# Mutating a nanobody against a YciI-like protein

The target is a YciI-like protein from Salegentibacter, possibly a single domain of it: MNYFILKYSLIPTYMEERGKYRDEHLKLAKDYAERGLLVIGGALADPADEAILVFKTESEKEVAEFARKDPYVQNGLIAKTEIRKWNVVIGNCFEG

The starting nanobody, numbered sequentially along its chain: QVQLQESGGGLVQAGGSLRLSCAASGITSNDRPWAWYRQTPGKQRERIAIINLEGKITYVDSVKGRFTISRDDAKNTMYLQMNSLIPEDTAVYYCNLFRIRRGSSENFWGRGTQVTVSS

Predicted complex (target, then binder):
């Protein structure tokens, strides 16, 4: 198991448009969290121009699959994604 | 190399119809979002219609009921049927494909096709 960061760059109208897709997005995110794959996720504040999602998965493939299924991505609310492996050293939320 | 090419734009009178095409090469489009955007001078590009990998289609309110997005997977081509055109639909129309990948995602854009609706 490895840690990965999925970073979303949000479109300027994200806060206005997300309401239509938010329930489906959160359902997907909660499913991944219940399966132990999504550790923590959220949008940055002031401005809300990026979201950071941390995954604990065997490979980047599971992270890419999450992004492909994400209603936010499928409906054009995400201008860019980045998926990178994260060498986690310190934290209260992991065993490692 | 990936290329998107729009066609079908032109001049049309209000109330008329146009059908835009976007041909993709160097990429299969069946597993990623494929969208139409439009842009008027001095404004940001507006996403107006999108079709996702599951075939779900979403429109912005200003075109809903008048425009229809569709795809032909055999030709790797997306279409925008534009009916009941009004002068406010005048813009450059762009097609877009969004590809998820390891590392940074990719956005592919066509060069655009001008649509002009005369009153």
């Amino acid at each position: 198991m490895n840690y990965f960061i999925l970073k979303y760059s949000l479109i300027p109208t994200y806060m206005e448009e997300r309401g239509k897709y938010r329930d489906e997005h959160l359902k997907l995110a909660k499913d991944y969290a219940e399966r132990g794959l999504l550790v923590i996720g959220g949008a940055l504040a002031d401005p809300a121009d990026e979201a950071i999602l941390v995954f604990k998965t065997e490979s980047e493939k599971e992270v890419a699959e999450f992004a492909r299924k994400d209603p936010y991505v499928q409906n054009g609310l995400i201008a860019k994604t980045e998926i990178r492996k994260w060498n986690v050293v310190i934290g209260n939320c992991f065993e490692g | 190399q990936v290329q998107l090419q729009e066609s079908g734009g032109g001049l049309v009178q209000a109330g008329g119809s146009l059908r835009l095409s976007c041909a993709a090469s160097g990429i299969t489009s069946n597993d990623r979002p494929w969208a139409w955007y439009r842009q008027t001078p001095g404004k940001q590009r507006e996403r107006i219609a999108i079709i996702n990998l599951e075939g779900k289609i979403t429109y912005v309110d200003s075109v809903k009921g008048r425009f229809t997005i569709s795809r032909d997977d055999a030709k790797n081509t997306m279409y925008l049927q534009m009916n009941s055109l009004i002068p406010e639909d005048t813009a450059v129309y762009y097609c877009n494909l969004f590809r998820i990948r390891r590392g940074s995602s990719e956005n592919f854009w066509g060069r655009g096709t001008q649509v002009t609706v005369s009153s």

All structures here are computed, and every statement about binding is a prediction drawn from a modeled interface, not a measurement.

## 1. F98Y

What happens when F98Y adds a hydroxyl to a ring in the binder's CDR3? Predicted binding is much weaker. F98 packs against target V73, A79, K80 and T81, whereas the tyrosine variant finds no reliable binding position. Burying a hydroxyl without a hydrogen-bond partner is costly, which may be the difficulty here.

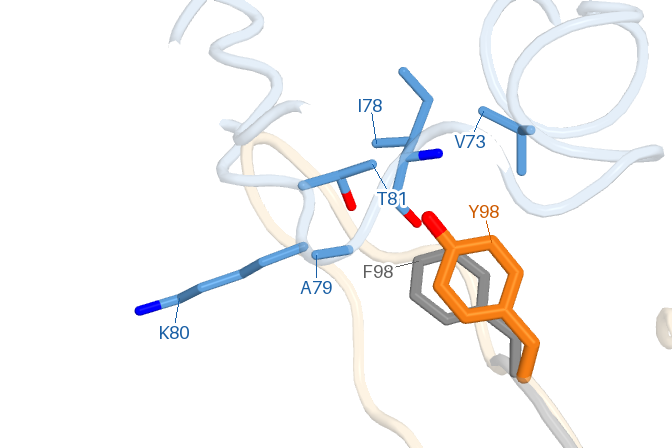
F98Y overlaid on the earlier pose, with the old side chain gray, the new one orange and target V73 and I78 to T81 blue. Only one of the repeated predictions is pictured each time, with dashes for its possible hydrogen bonds; a bond that most other predictions lack is treated as absent in the text.

## 2. E54L

How does E54L fare, replacing an acid in CDR2 with a hydrophobic side chain? It is expected to reduce affinity sharply. E54 has no lasting contact with the target, yet with leucine the complex cannot be modeled with confidence. The contacts leave this unexplained.

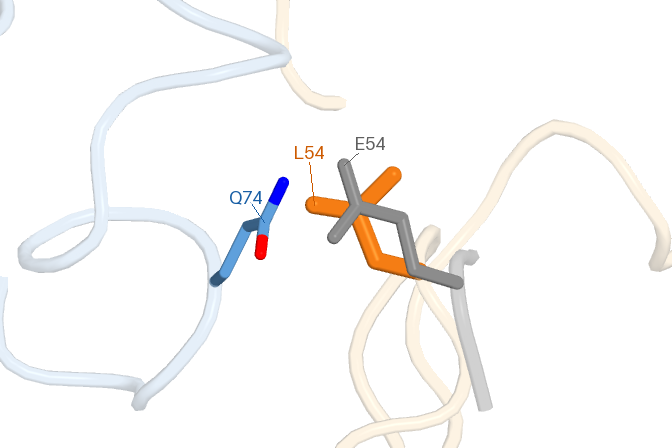
E54L overlaid on the earlier pose, with target Q74.

## 3. I100F

What does I100F do by bringing an aromatic ring into CDR3? The predicted effect is strongly negative. I100 rests against target A64, A67, R68, V73 and T81, and the variant has no dependable pose. A rigid, larger ring probably fits this patch poorly.

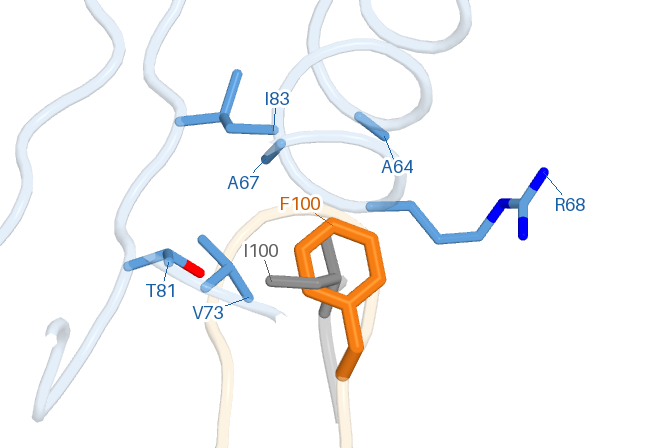
I100F with target A64, A67, R68, V73, T81 and I83.

## 4. R102S

Does shortening a CDR3 side chain with R102S matter? The mutation is predicted to improve binding. Arginine only packs against target E60, with no salt bridge, while serine hydrogen-bonds to it. A short polar group may engage this acid at less cost than a long, flexible one. R102S enters the template, the best design so far, on which the next step builds.

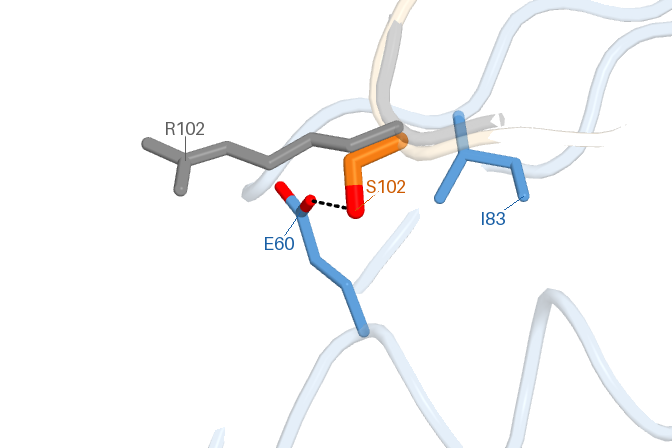
R102S with target E60 and I83.

## 5. N107Y

What follows from N107Y, late in CDR3? It is predicted to impair binding severely. N107 hydrogen-bonds to the backbone of target A79, while tyrosine makes no stable contact. Binder L53 also leaves target Q74, and binder F98 leaves A79. The small amide may help seat the loop in a way the ring cannot.

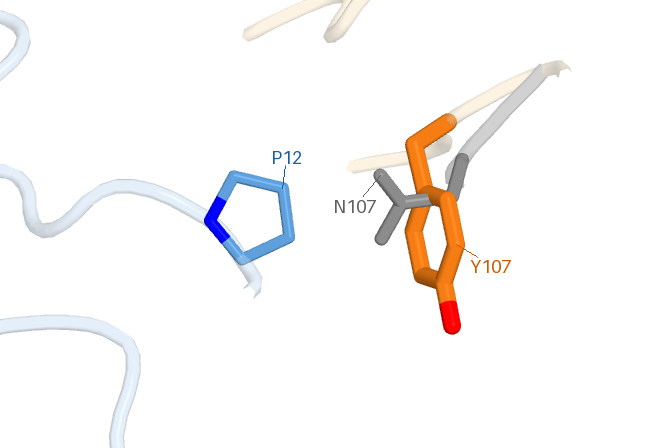
N107Y with target P12, the old binder overlaid on the new pose.

## 6. P33I, G103R and S104G

What if P33I in CDR1 comes together with G103R and S104G in CDR3? Predicted binding is stronger, and all three join the template.

I33 keeps proline's packing on target Q74 and also reaches V73. R103 preserves the backbone pairing with target I83, although its charge sits near the likewise positive R84. G104 gives up serine's hydrogen bond to target E82. Elsewhere, binder S105 gains a backbone hydrogen bond to target T81, while binder F98 loses its packing on A79, K80 and T81. Wider nonpolar contact at position 33 may help, but this step cannot apportion the credit.

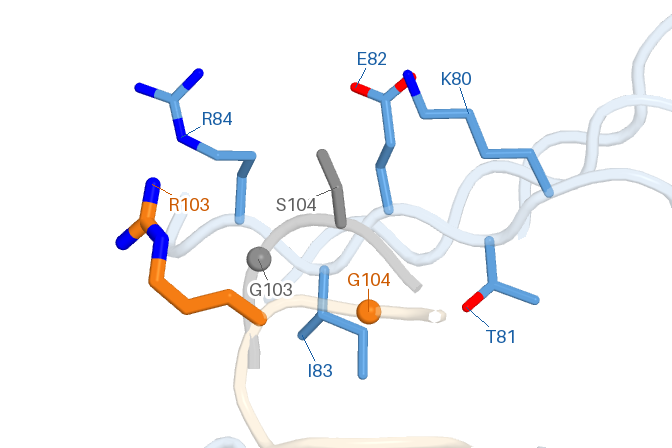
G103R and S104G with target K80 to R84.

## 7. N107Y

How does N107Y behave in this updated template? Once more, it is expected to reduce affinity greatly. The hydrogen bond to the target's A79 backbone disappears, tyrosine only grazes that residue, and binder I100 loses contact with target T81. Seeing this in different backgrounds strengthens the case that the asparagine serves as an anchor.

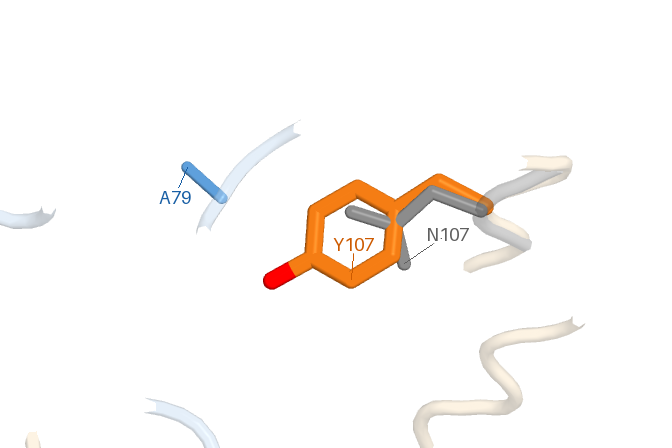
N107Y with target A79.

## 8. I100L

Does moving a side-chain branch with I100L make a difference in CDR3? Predicted binding is about the same, so the template keeps isoleucine. Leucine still packs on target R68 and V73, but loses A64, A67, T81 and the backbone hydrogen bond to R68. Binder R47 also stops packing on target N75. Those contacts seem dispensable here, and set beside step 3, the result suggests room for an aliphatic chain but not a ring.

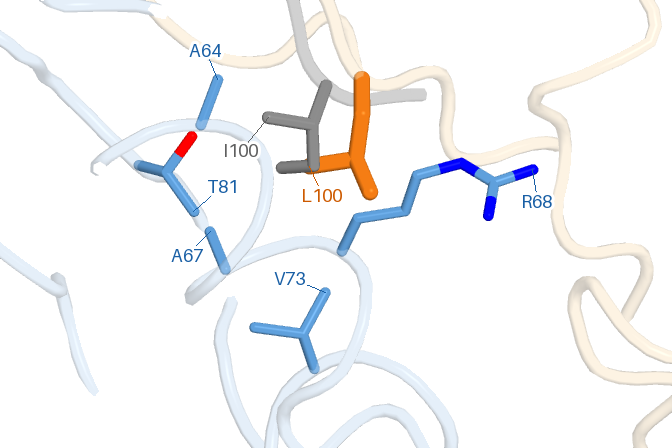
I100L with target A64, A67, R68, V73 and T81.

## 9. I33V

What comes of trimming one carbon from CDR1 with I33V? The predicted effect is negative. Isoleucine packs on target V73 and Q74, whereas valine just brushes Q74. A new hydrogen bond from binder T58 to target N75 does not make up the difference, so the extra reach of isoleucine probably matters.

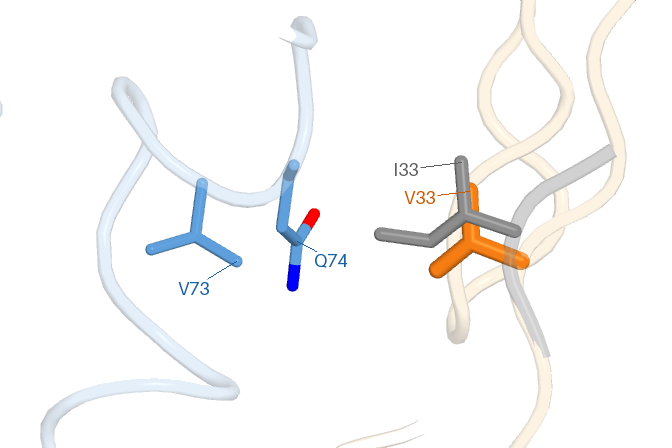
I33V with target V73 and Q74.

## 10. I33V, E54L and S102R

How do I33V, E54L and S102R act together, one in each CDR? Predicted binding is far weaker. V33 again falls short of target V73, and L54 loses glutamate's faint touch on Q74. Serine at 102 packs on target E60; arginine adds K61, bringing like charges together. Each substituted residue has already compared poorly on its own, so all may contribute.

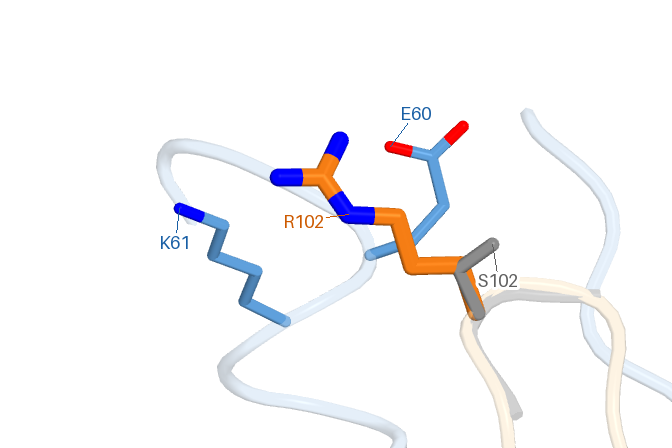
S102R with target E60 and K61.

## 11. I100L, S102R and N107Y

What about combining I100L, S102R and N107Y within CDR3? The set is predicted to impair binding. L100 packs only on target R68 and V73, R102 now forms a salt bridge with target E60, and Y107 packs on target A79 in place of hydrogen-bonding to it. Binder N52 loses a hydrogen bond to target Q74, and binder R47 its packing on N75. The decline is milder than with N107Y alone, perhaps because the salt bridge and ring packing partly compensate.

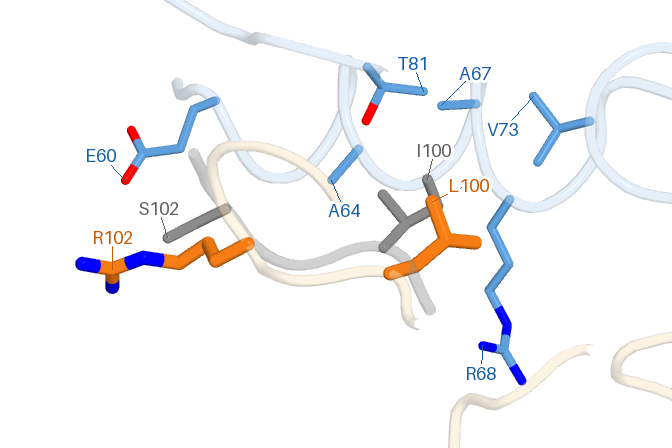
I100L and S102R with target E60, A64, A67, R68, V73 and T81.

## 12. R101S

What does R101S do by removing a positive charge from CDR3? It is expected to reduce affinity. Arginine and serine both make only glancing contact with target A64, R68 and I83, so the contacts offer no explanation. An effect on loop shape is one possibility.

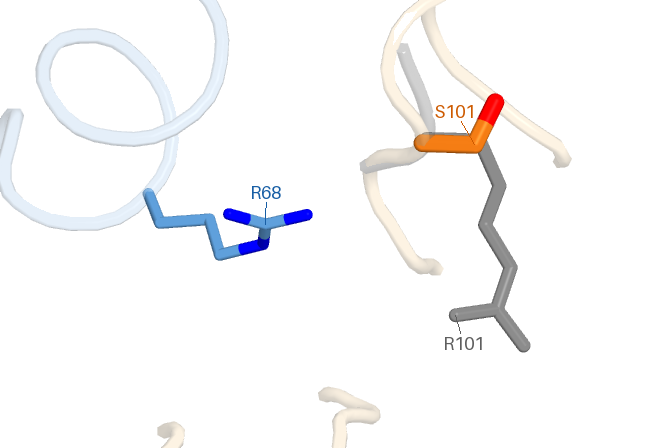
R101S with target R68.

## 13. I50Q, R103Y and S105N

Where does I50Q in CDR2 lead when joined by R103Y and S105N in CDR3? The predicted effect is heavily negative. In the template, I50 packs on target N75, R103 pairs with the I83 backbone, and S105 packs against and hydrogen-bonds to T81. The variant yields no trustworthy pose, and any of these mutations could be responsible.

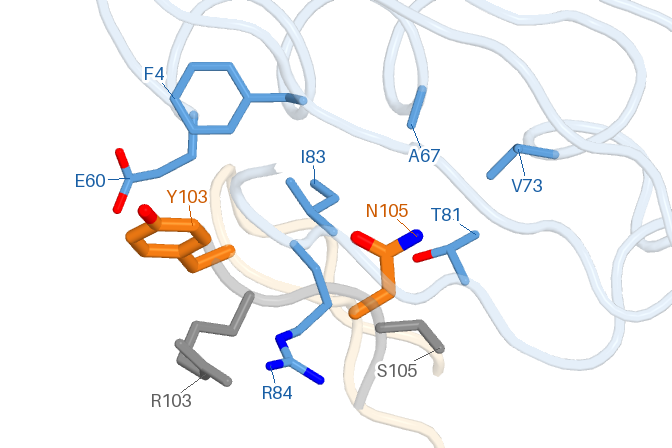
S105N and R103Y overlaid on the earlier pose, with target residues including T81, I83 and R84.

## 14. G104L

What happens when G104L gives a CDR3 glycine a hydrophobic side chain? It is expected to enhance affinity, and it is carried into the template. Glycine merely skims target T81, E82 and I83, while leucine packs on K80, whose long hydrocarbon stem can make a good nonpolar partner.

The loop's other contacts shift too. Binder F98 regains target A79, binder R103 packs on E60, and binder S105 adds a hydrogen bond to T81. These gains appear to outweigh the packing lost by binder I100 on target A64 and A67, and by binder R47 on N75.

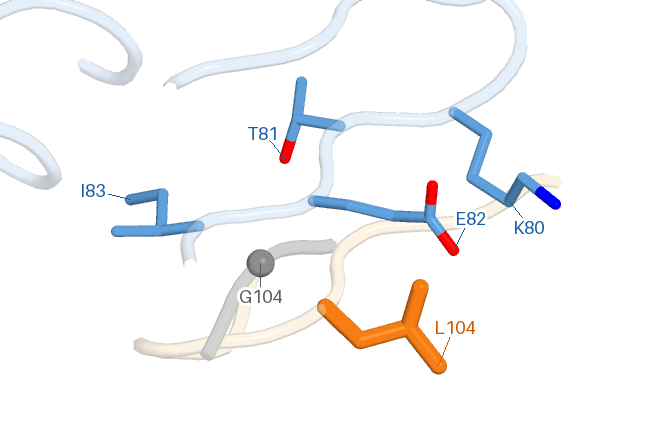
G104L with target K80 to I83.

## 15. E54D, S102K and S105Q

How does the template respond to E54D in CDR2 with S102K and S105Q in CDR3? Predicted binding becomes much weaker, and no convincing pose emerges. E54 and S102 have only marginal target contacts, but S105 holds target T81 through backbone and side-chain hydrogen bonds. As in step 13, a larger amide might crowd that spot, though neither step isolates it.

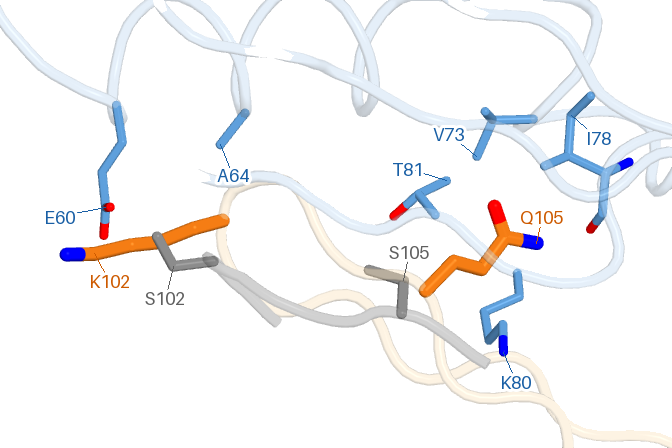
S105Q and S102K overlaid on the earlier pose, with target residues including E60, A64 and T81.

## 16. F98L, L104G and E106D

What if F98L, L104G and E106D each shrink a CDR3 side chain? Together they are predicted to impair binding markedly. L98 retains little of the ring's packing on target V73 and A79, and G104 surrenders the packing on K80. D106, like glutamate, hardly reaches A79 or K80, while binder S105 gains a hydrogen bond to the target's T81 backbone. Undoing step 14 probably explains part of the drop, and losing the ring may add to it.

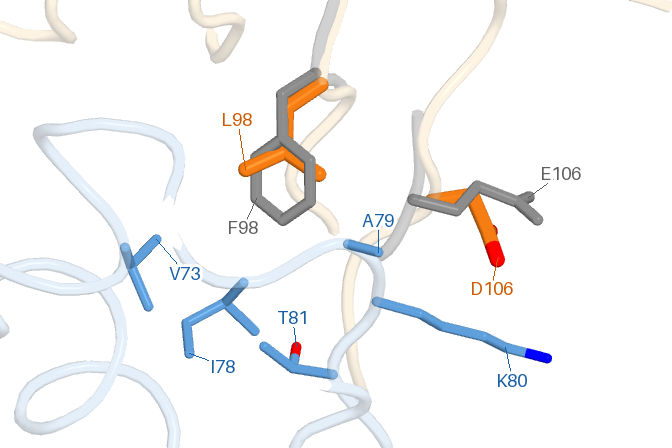
F98L and E106D with target V73 and I78 to T81.

## 17. E106W

What does E106W bring by swapping a CDR3 acid for a large ring? Its predicted effect is negative. Glutamate makes only slight contact with target A79 and K80, whereas tryptophan packs on K80, as binder F98 now does too. The added contacts do not explain the decline, though losing a negative charge near that lysine could play a part.

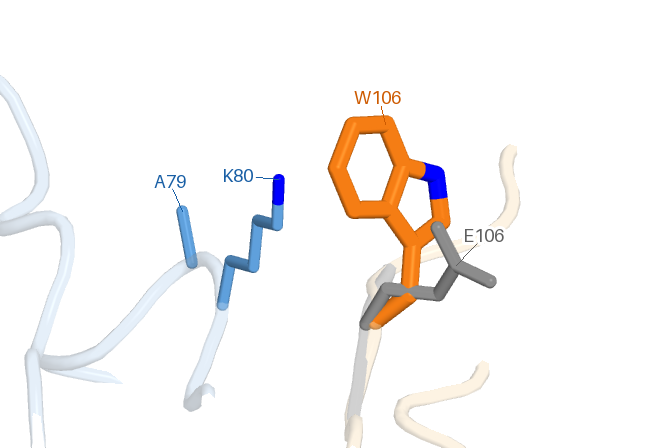
E106W with target A79 and K80.

## 18. I33F

How does I33F fare, placing a ring in CDR1? It is expected to reduce affinity substantially. In this template I33 packs on target Q74, and phenylalanine adds V73. Binder T58 gains a hydrogen bond to target N75, and binder I100 gains contacts with A67 and R68. However, binder D31 loses its salt bridge with target R68, and binder L53 loses both its packing and its backbone hydrogen bond to Q74. The ring seems to displace these useful neighbors.

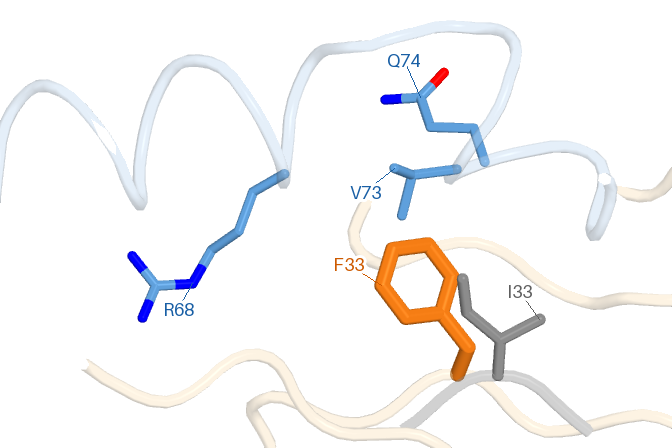
I33F with target R68, V73 and Q74.

## What the predictions favor

The best design is the template from step 14, which differs from the start by P33I, R102S, G103R and S104L. Its interface is modeled confidently, and its predicted binding is far stronger than the starting nanobody's.

Its sequence is: QVQLQESGGGLVQAGGSLRLSCAASGITSNDRIWAWYRQTPGKQRERIAIINLEGKITYVDSVKGRFTISRDDAKNTMYLQMNSLIPEDTAVYYCNLFRIRSRLSENFWGRGTQVTVSS

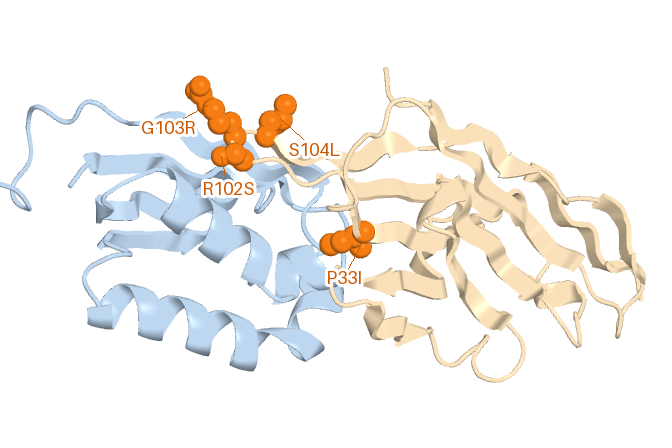
The final complex, with the target pale blue, the binder pale orange and side chains that differ from the start as orange spheres.

The predictions favor a CDR3 that runs along the target's strand from A79 to I83. Binder R103, S105 and N107 pair with the backbone of target I83, T81 and A79, respectively. Small polar side chains add hydrogen bonds at 105 and 107, although only 107 was changed alone. Nonpolar support comes from binder F98 on target V73 and A79, and binder L104 on K80.

Around target Q74 and N75, the final model uses binder I33, I50, N52 and L53. Position 33 prefers a medium-sized aliphatic chain, with valine apparently too short and phenylalanine too bulky. Salt bridges join binder D31 to target R68 and framework R47 to target E17, though neither binder residue was mutated.

On the binder, the predictions also favor serine over arginine at 102, isoleucine or leucine at 100, and keeping E54, R101 and E106 despite their scant contacts. They argue against tyrosine at 98 or 107, phenylalanine at 33 or 100, and tryptophan at 106, even where the larger ring touches more of the target.